Changes to an antibody Fv against a bacterial DUF2604 domain-containing protein

The target is a bacterial DUF2604 domain-containing protein: MKQPTETSKKAAGQATGSKNEVTFIIVVNGDPVSVVANLNAPLHTVIGKALAESGNVGQPQENWELKDAAGNVLDASKKIEGLGFAAGTKLFLSLKAGAAG

Starting Fv, with heavy (HC) and light (LC) chains each numbered sequentially: VH: QVQLVQSGAEVKKPGSSVKVSCKASGGSFIKLSMSWVRQAPGQGLEWMGRIIPLSGAANYAQKFQGRVTITADKSTSTAYMELSSLRSEDTAVYYCARGSEEGPELRLAFAYWGQGTLVTVSS VL: DIQMTQSPSSVSASVGDRVTITCRASQGISSDLAWYQQTPGKAPKLLIYAASKLHSGVPSRFSGSGSGTDFTLTISSLQPEDFATYYCQQGLSSPRTFGPGTKVDIK

Modelled complex:
Amino acid sequence: MKQPTETSKKAAGQATGSKNEVTFIIVVNGDPVSVVANLNAPLHTVIGKALAESGNVGQPQENWELKDAAGNVLDASKKIEGLGFAAGTKLFLSLKAGAAG
Amino acid sequence: QVQLVQSGAEVKKPGSSVKVSCKASGGSFIKLSMSWVRQAPGQGLEWMGRIIPLSGAANYAQKFQGRVTITADKSTSTAYMELSSLRSEDTAVYYCARGSEEGPELRLAFAYWGQGTLVTVSS
Amino acid sequence: DIQMTQSPSSVSASVGDRVTITCRASQGISSDLAWYQQTPGKAPKLLIYAASKLHSGVPSRFSGSGSGTDFTLTISSLQPEDFATYYCQQGLSSPRTFGPGTKVDIK
């Protein structure tokens, strides 16, 4: 299902869905996927959606961590609204150290 | 150090298939996808597809859809690319390639490449 | 698919010359652009990632710039070992796509 507007025009992107939505680019396994999330939801909802969209179905979310481009591990329990992400923000989802091993 | 070591060169007849292997060592096999890239003699680089070793899910460039199968064996840390219904224009060097876990943005670039496998298709 | 073009297709230059290669994407790719060097008979080698970041072990005479659709690789002082073909590659979307390459010949 095609999102009518994504992205580089924040107001236009929000108008196509709900005022309460933001779009992320999530890099999973080194490949990007687009994830739409509710601003009122915790950030960990992005993890579940990104795993589904990237072909990692059935992976336990607790084995994964979400990082920004600088490499900071994000607190996925936080509400998305309060984190100040722009539409189209790129975040990086990877298996935690030790979870693979 | 991450290393990607590929199987040896192959000579094939038109209409047959080839399966090239790529064994990874020195890093996590399952954390990043493995891509396959080919290069015909004197030509540029062409992405064929990739495998997610963790899930077994593969994605292919449209040009190869229906002829290519990319798989992974987690127990041996080896990825495979099989190309069927070979034609003379499939003569190329086939590379496996993947990103690096050394930084978030390096996951998107091909920091590691196999040595390449020449596949020659000739009658 | 995002199409990548490169200019020039080839260049002949002398040791010590400054060489500039451009890459253009058919649509915006932010900074998701990598540069590779390939010498004959060898696999490509990553030089630059994220448009401007120098990969570990790459000489500082290589630099990258640009964002959006227009990108540049610069070799500030060409050395004999820089005879190679250079490829750009976008990493924003599937399929990953490469530019057609720029061959740098040393006079």

All structures and shifts in binding described here are computed predictions that have not been checked by experiment.

Round 1. HC Ile52→Leu is paired with LC Arg96→Tyr. In the starting design, our first reference, the isoleucine rests against target Asn29, while the arginine forms a salt bridge with target Asp31 and a hydrogen bond to the target's Gly30 backbone. The pair is predicted to destabilize the complex severely and is dropped. No reliable binding geometry emerges, so the new contacts are unknown. Losing the arginine's charge is a plausible cause, but either change could contribute.

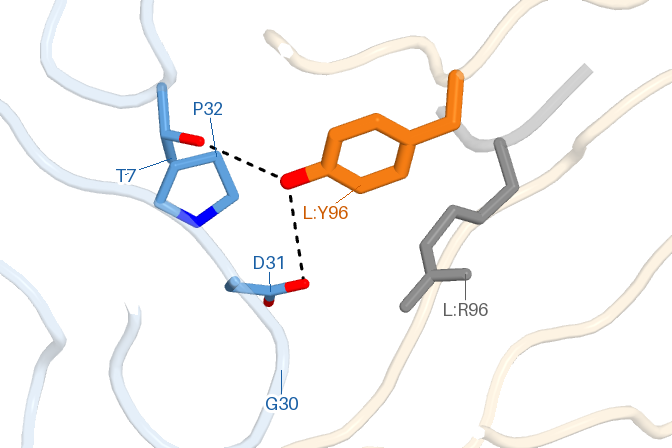
LC Arg96→Tyr, with the old side chain gray, the new one orange, and target Thr7, Gly30, Asp31 and Pro32 blue. Each close-up shows one of several predicted models, with close polar atoms joined by dashes; the text counts only contacts that most of the models share.

Round 2. LC Arg96→Lys comes with HC Ala57→Asp, where the alanine touches target Gly55. Predicted affinity decreases, and the reference stands. The lysine keeps the hydrogen bond to target Gly30 but misses the salt bridge, the aspartate still touches target Gly55, and HC Ile52 loses target Asn29. Positive charge alone may not replace arginine's reach and forked tip, although the added aspartate could also be costly.

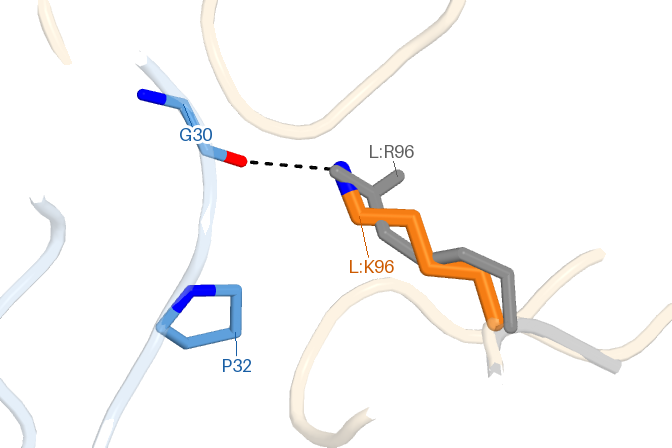
LC Arg96→Lys near target Gly30 and Pro32, with the old binder laid onto the new pose.

Round 3. HC Leu108→Asp replaces a CDR-H3 side chain lying against target Val27, Pro32 and Lys90. The variant is predicted to bind more weakly and is set aside. The aspartate contacts target Val27 and Gly30 and gains a salt bridge to Lys90, but leaves Pro32. That bridge probably cannot repay the cost of putting a charge against a largely nonpolar patch.

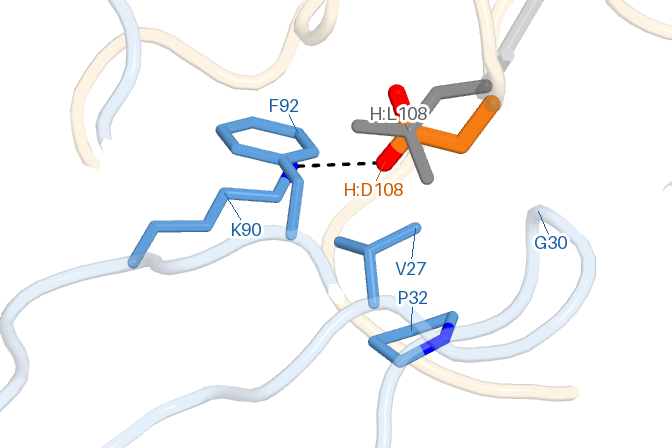
HC Leu108→Asp among target Val27, Gly30, Pro32, Lys90 and Phe92.

Round 4. HC Lys31→Trp is combined with LC Arg96→Ser. The lysine leans on target Leu95 and makes a backbone hydrogen bond to target Asn29; the arginine holds target Gly30 and Asp31. Predicted affinity falls sharply, and neither change is kept. The variant cannot be placed on the target with confidence. Every replacement of LC Arg96 so far accompanies a loss, which suggests it matters, though none is made alone.

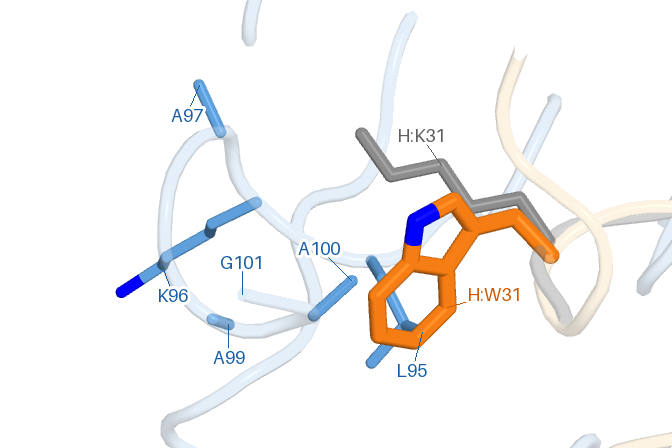
HC Lys31→Trp laid onto the earlier design's pose, near target Leu95, Lys96, Ala97 and Ala99 to Gly101.

Round 5. HC Leu54→Phe enlarges a CDR-H2 residue that sits against target Gln59 and Trp64. This is predicted to weaken binding, so leucine stays. The ring retains both partners and also reaches target Leu95, so the contacts do not explain the loss. A flat, rigid ring may simply fit less well than a branched chain.

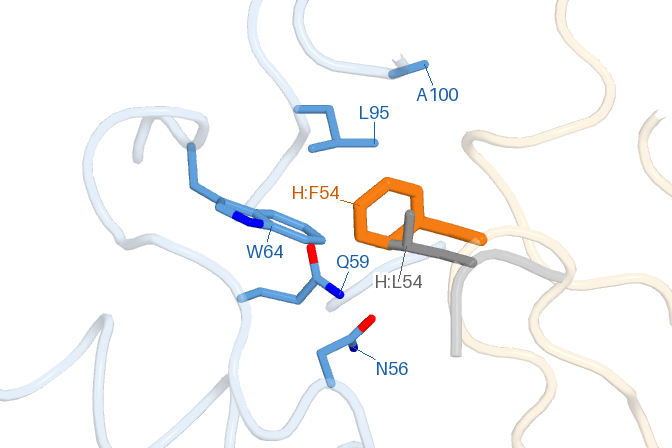
HC Leu54→Phe with target Asn56, Gln59, Trp64, Leu95 and Ala100.

Round 6. HC Ser33→Gly and HC Leu108→Tyr are made together. The serine hydrogen bonds to the backbone of target Asn29 and to target Asp31, while the leucine covers target Val27, Pro32 and Lys90. The design is predicted to bind far worse and is discarded. Its modelled complex is too uncertain to read contacts from. Removing the serine's hydroxyl, loosening its backbone or crowding the leucine's site could each be responsible.

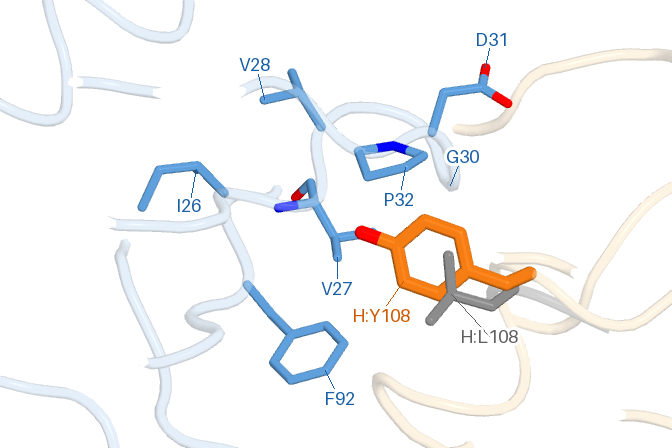
HC Leu108→Tyr laid onto the earlier design's pose, near target Val27, Gly30, Asp31, Pro32 and Phe92.

Round 7. HC Arg50→Phe accompanies LC Leu92→Trp. The arginine forms a salt bridge with target Asp31, and the leucine only grazes target Pro32. Together they are predicted to destabilize the complex, leaving the reference as it is. The phenylalanine lies against target Asp31, and the tryptophan meets target Ile25 and Lys90. A nonpolar ring is probably a poor neighbour for a carboxylate, but the two effects cannot be separated.

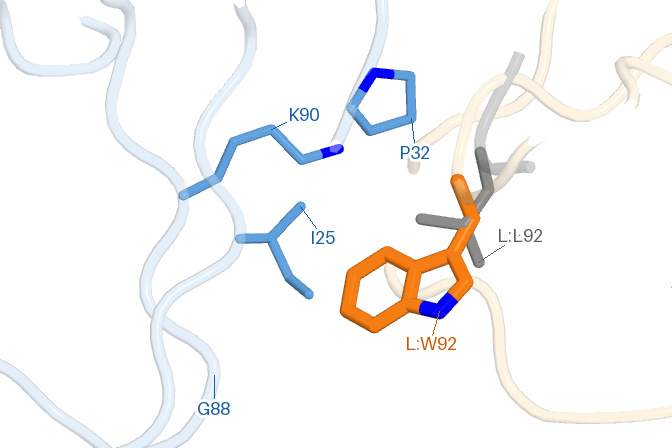
LC Leu92→Trp with target Ile25, Pro32, Gly88 and Lys90.

Round 8. HC Arg107→Gln alters a CDR-H3 residue that lies close to target Lys67. Predicted affinity increases, and this design becomes the reference. The glutamine only brushes target Val27, Gly30 and Phe92. With so little new contact, the likely benefit is relief of repulsion between two positive charges, while the position stays polar.

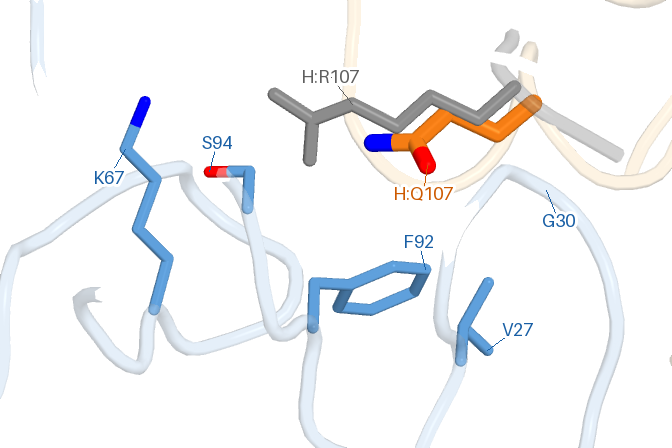
HC Arg107→Gln with target Val27, Gly30, Lys67, Phe92 and Ser94.

Round 9. HC Arg50→Leu removes the arginine that both touches and charge-pairs with target Asp31. Predicted affinity is essentially unchanged, and the reference keeps its arginine. The leucine hardly reaches target Asp31, while HC Pro104 picks up target Gly71. This salt bridge appears dispensable, perhaps because HC Ser33 and LC Arg96 already satisfy the carboxylate.

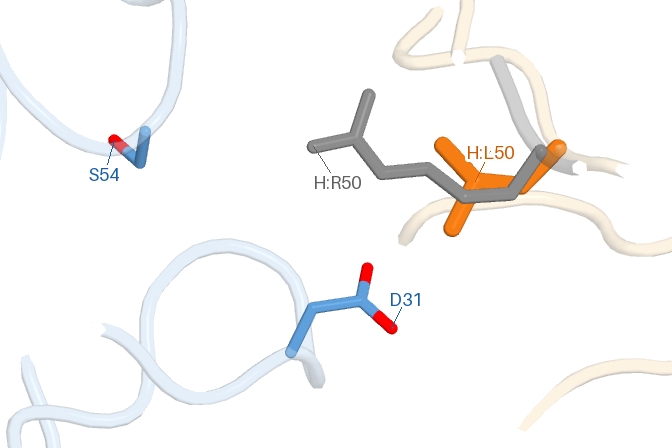
HC Arg50→Leu beside target Asp31 and Ser54.

Round 10. HC Leu54→Ser shortens a side chain that, in the current reference, contacts target Gln59, Trp64 and Gly101. The variant is predicted to bind worse and is not carried forward. The serine trades that packing for a hydrogen bond to target Asn56, and new contacts elsewhere, such as HC Ile52 with target Ser54, do not compensate. Taken with round 5, this suggests the site prefers a medium-sized aliphatic group.

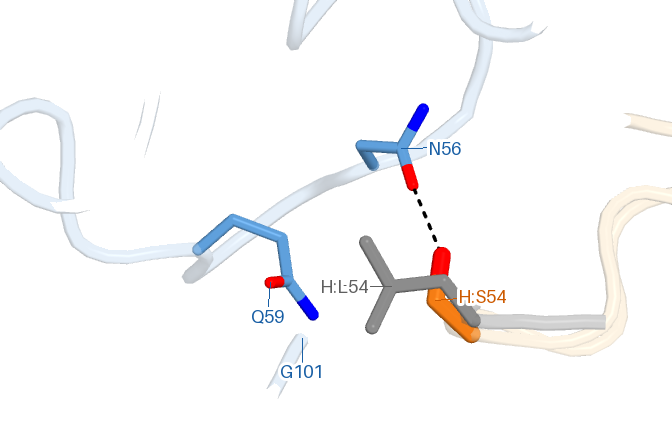
HC Leu54→Ser near target Asn56, Gln59 and Gly101, with the old binder laid onto the new pose.

Round 11. HC Leu32→His is tried with LC Asp32→Asn. The leucine rests on target Asn29, and the aspartate forms a salt bridge with target Lys90. The combination is predicted to weaken binding and is dropped. The histidine makes only glancing contact with target Asn29 and Gly30, while the asparagine hydrogen bonds to target Lys90. Either the looser packing or the lost charge pair could account for this.

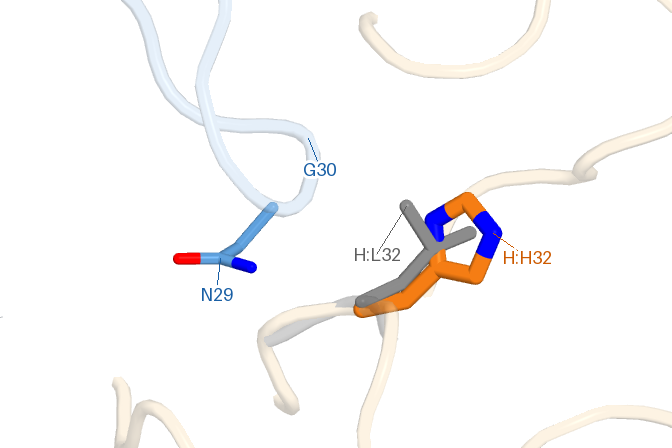
HC Leu32→His beside target Asn29 and Gly30.

Round 12. LC Asp32→Asn is now made alone, neutralizing the partner of target Lys90. It is predicted to bind about as well as the reference, which stays in place. The asparagine lies against target Lys90 and hydrogen bonds to it, while HC Glu105 takes over the salt bridge and touches target Phe92. That handover may cushion the change, and the result points to the histidine as the main cost in round 11.

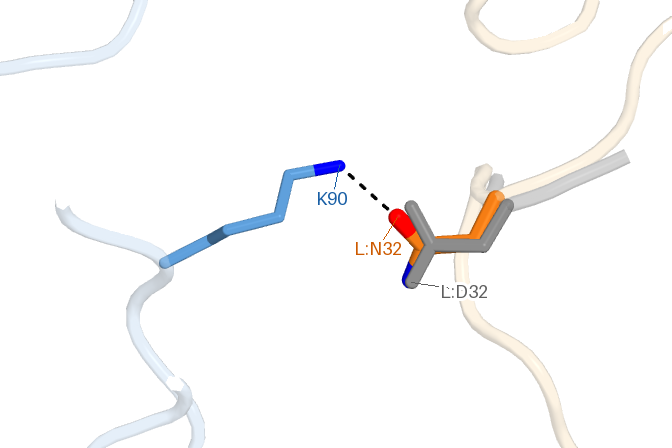
LC Asp32→Asn beside target Lys90.

Round 13. HC Leu32→Thr puts a shorter, more polar residue where leucine meets target Asn29. Predicted affinity decreases, so leucine is retained. The threonine scarcely contacts target Asn29, and neighbouring HC Lys31 loses its backbone hydrogen bond to that residue. Histidine also loosens the packing here, so leucine probably supplies a snug fit and may help position CDR-H1.

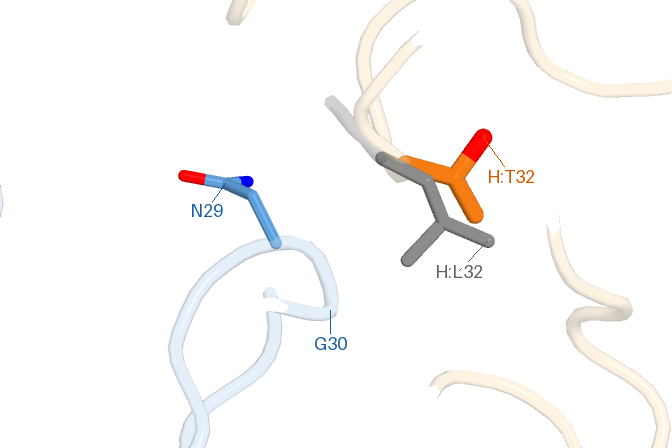
HC Leu32→Thr beside target Asn29 and Gly30.

Round 14. HC Arg50→Trp returns to the heavy-chain salt bridge with target Asp31. This variant is predicted to bind more weakly and is set aside. The indole sits against target Asp31 with no charge to offer it. Since leucine gives up the same bridge without a clear penalty, aromatic bulk is the likelier problem, which also fits the phenylalanine in round 7.

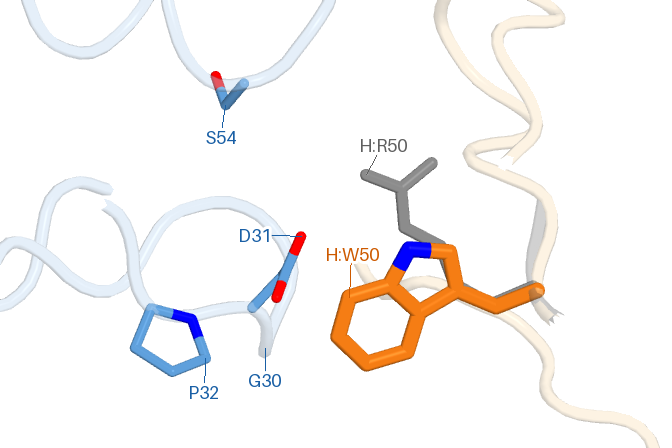
HC Arg50→Trp with target Gly30, Asp31, Pro32 and Ser54.

Round 15. HC Pro104→Leu is paired with LC Leu92→Gly. The proline lies against target Ala69 and Phe92, and the light-chain leucine skims target Ile25 and Pro32. The pair is predicted to stabilize the complex and becomes the reference. HC Leu104 keeps target Phe92 but not Ala69, and the glycine has the same faint contacts as its predecessor. Elsewhere, HC Leu108 gains target Asp31, HC Lys31 loses target Leu95, and HC Glu105 loses target Ala69. These contacts do not explain the gain. More flexible loops may settle better, but neither change can be credited alone.

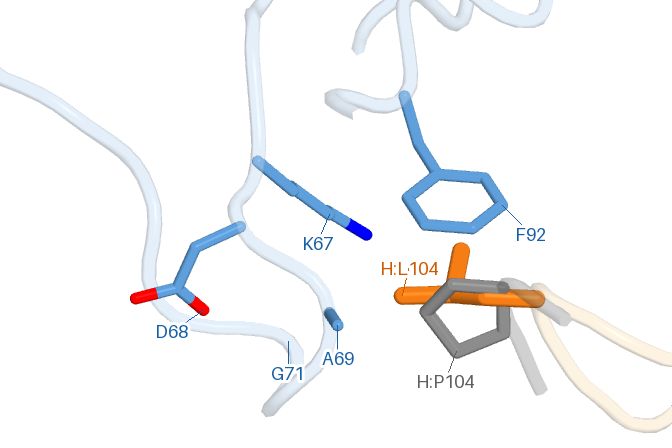
HC Pro104→Leu with target Lys67, Asp68, Ala69, Gly71 and Phe92.

The best design overall carries HC Pro104→Leu, HC Arg107→Gln and LC Leu92→Gly. It is predicted to bind far more tightly than the starting Fv, and its interface is modelled with confidence.

Final sequence: VH: QVQLVQSGAEVKKPGSSVKVSCKASGGSFIKLSMSWVRQAPGQGLEWMGRIIPLSGAANYAQKFQGRVTITADKSTSTAYMELSSLRSEDTAVYYCARGSEEGLELQLAFAYWGQGTLVTVSS VL: DIQMTQSPSSVSASVGDRVTITCRASQGISSDLAWYQQTPGKAPKLLIYAASKLHSGVPSRFSGSGSGTDFTLTISSLQPEDFATYYCQQGGSSPRTFGPGTKVDIK

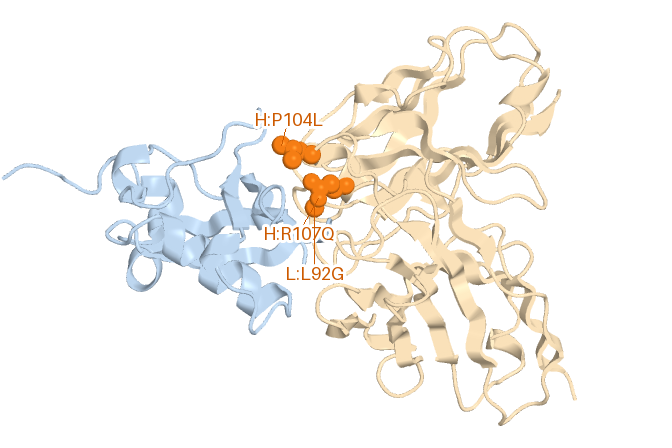
The whole final complex, with the target pale blue, the binder pale orange, and side chains that differ from the start as orange spheres.

The predictions favor a binder that grips the target's Asn29 to Asp31 segment. HC Lys31 and HC Ser33 hydrogen bond to target Asn29, with HC Leu32 and HC Ile52 packed against it, while HC Ser33 and LC Arg96 engage target Asp31. Leucine at HC 32 is supported by a single change. The case for serine at HC 33 and arginine at LC 96 rests on their contacts and on paired changes.

Around that core, the predictions favor leucine-sized nonpolar side chains at HC 54, facing target Gln59 and Trp64, and at HC 108, facing target Val27. Near target Lys67, they prefer neutral glutamine to arginine at HC 107. Leucine at HC 104, on target Phe92, is favored together with glycine at LC 92.

They disfavor aromatic rings at HC 50 and HC 54, small polar residues at HC 32 and HC 54, and aspartate at HC 108. The salt bridges from HC Arg50 and LC Asp32 can each be given up at little predicted cost, so on this target a charge pair appears not to be worth sacrificing well-fitted nonpolar packing for.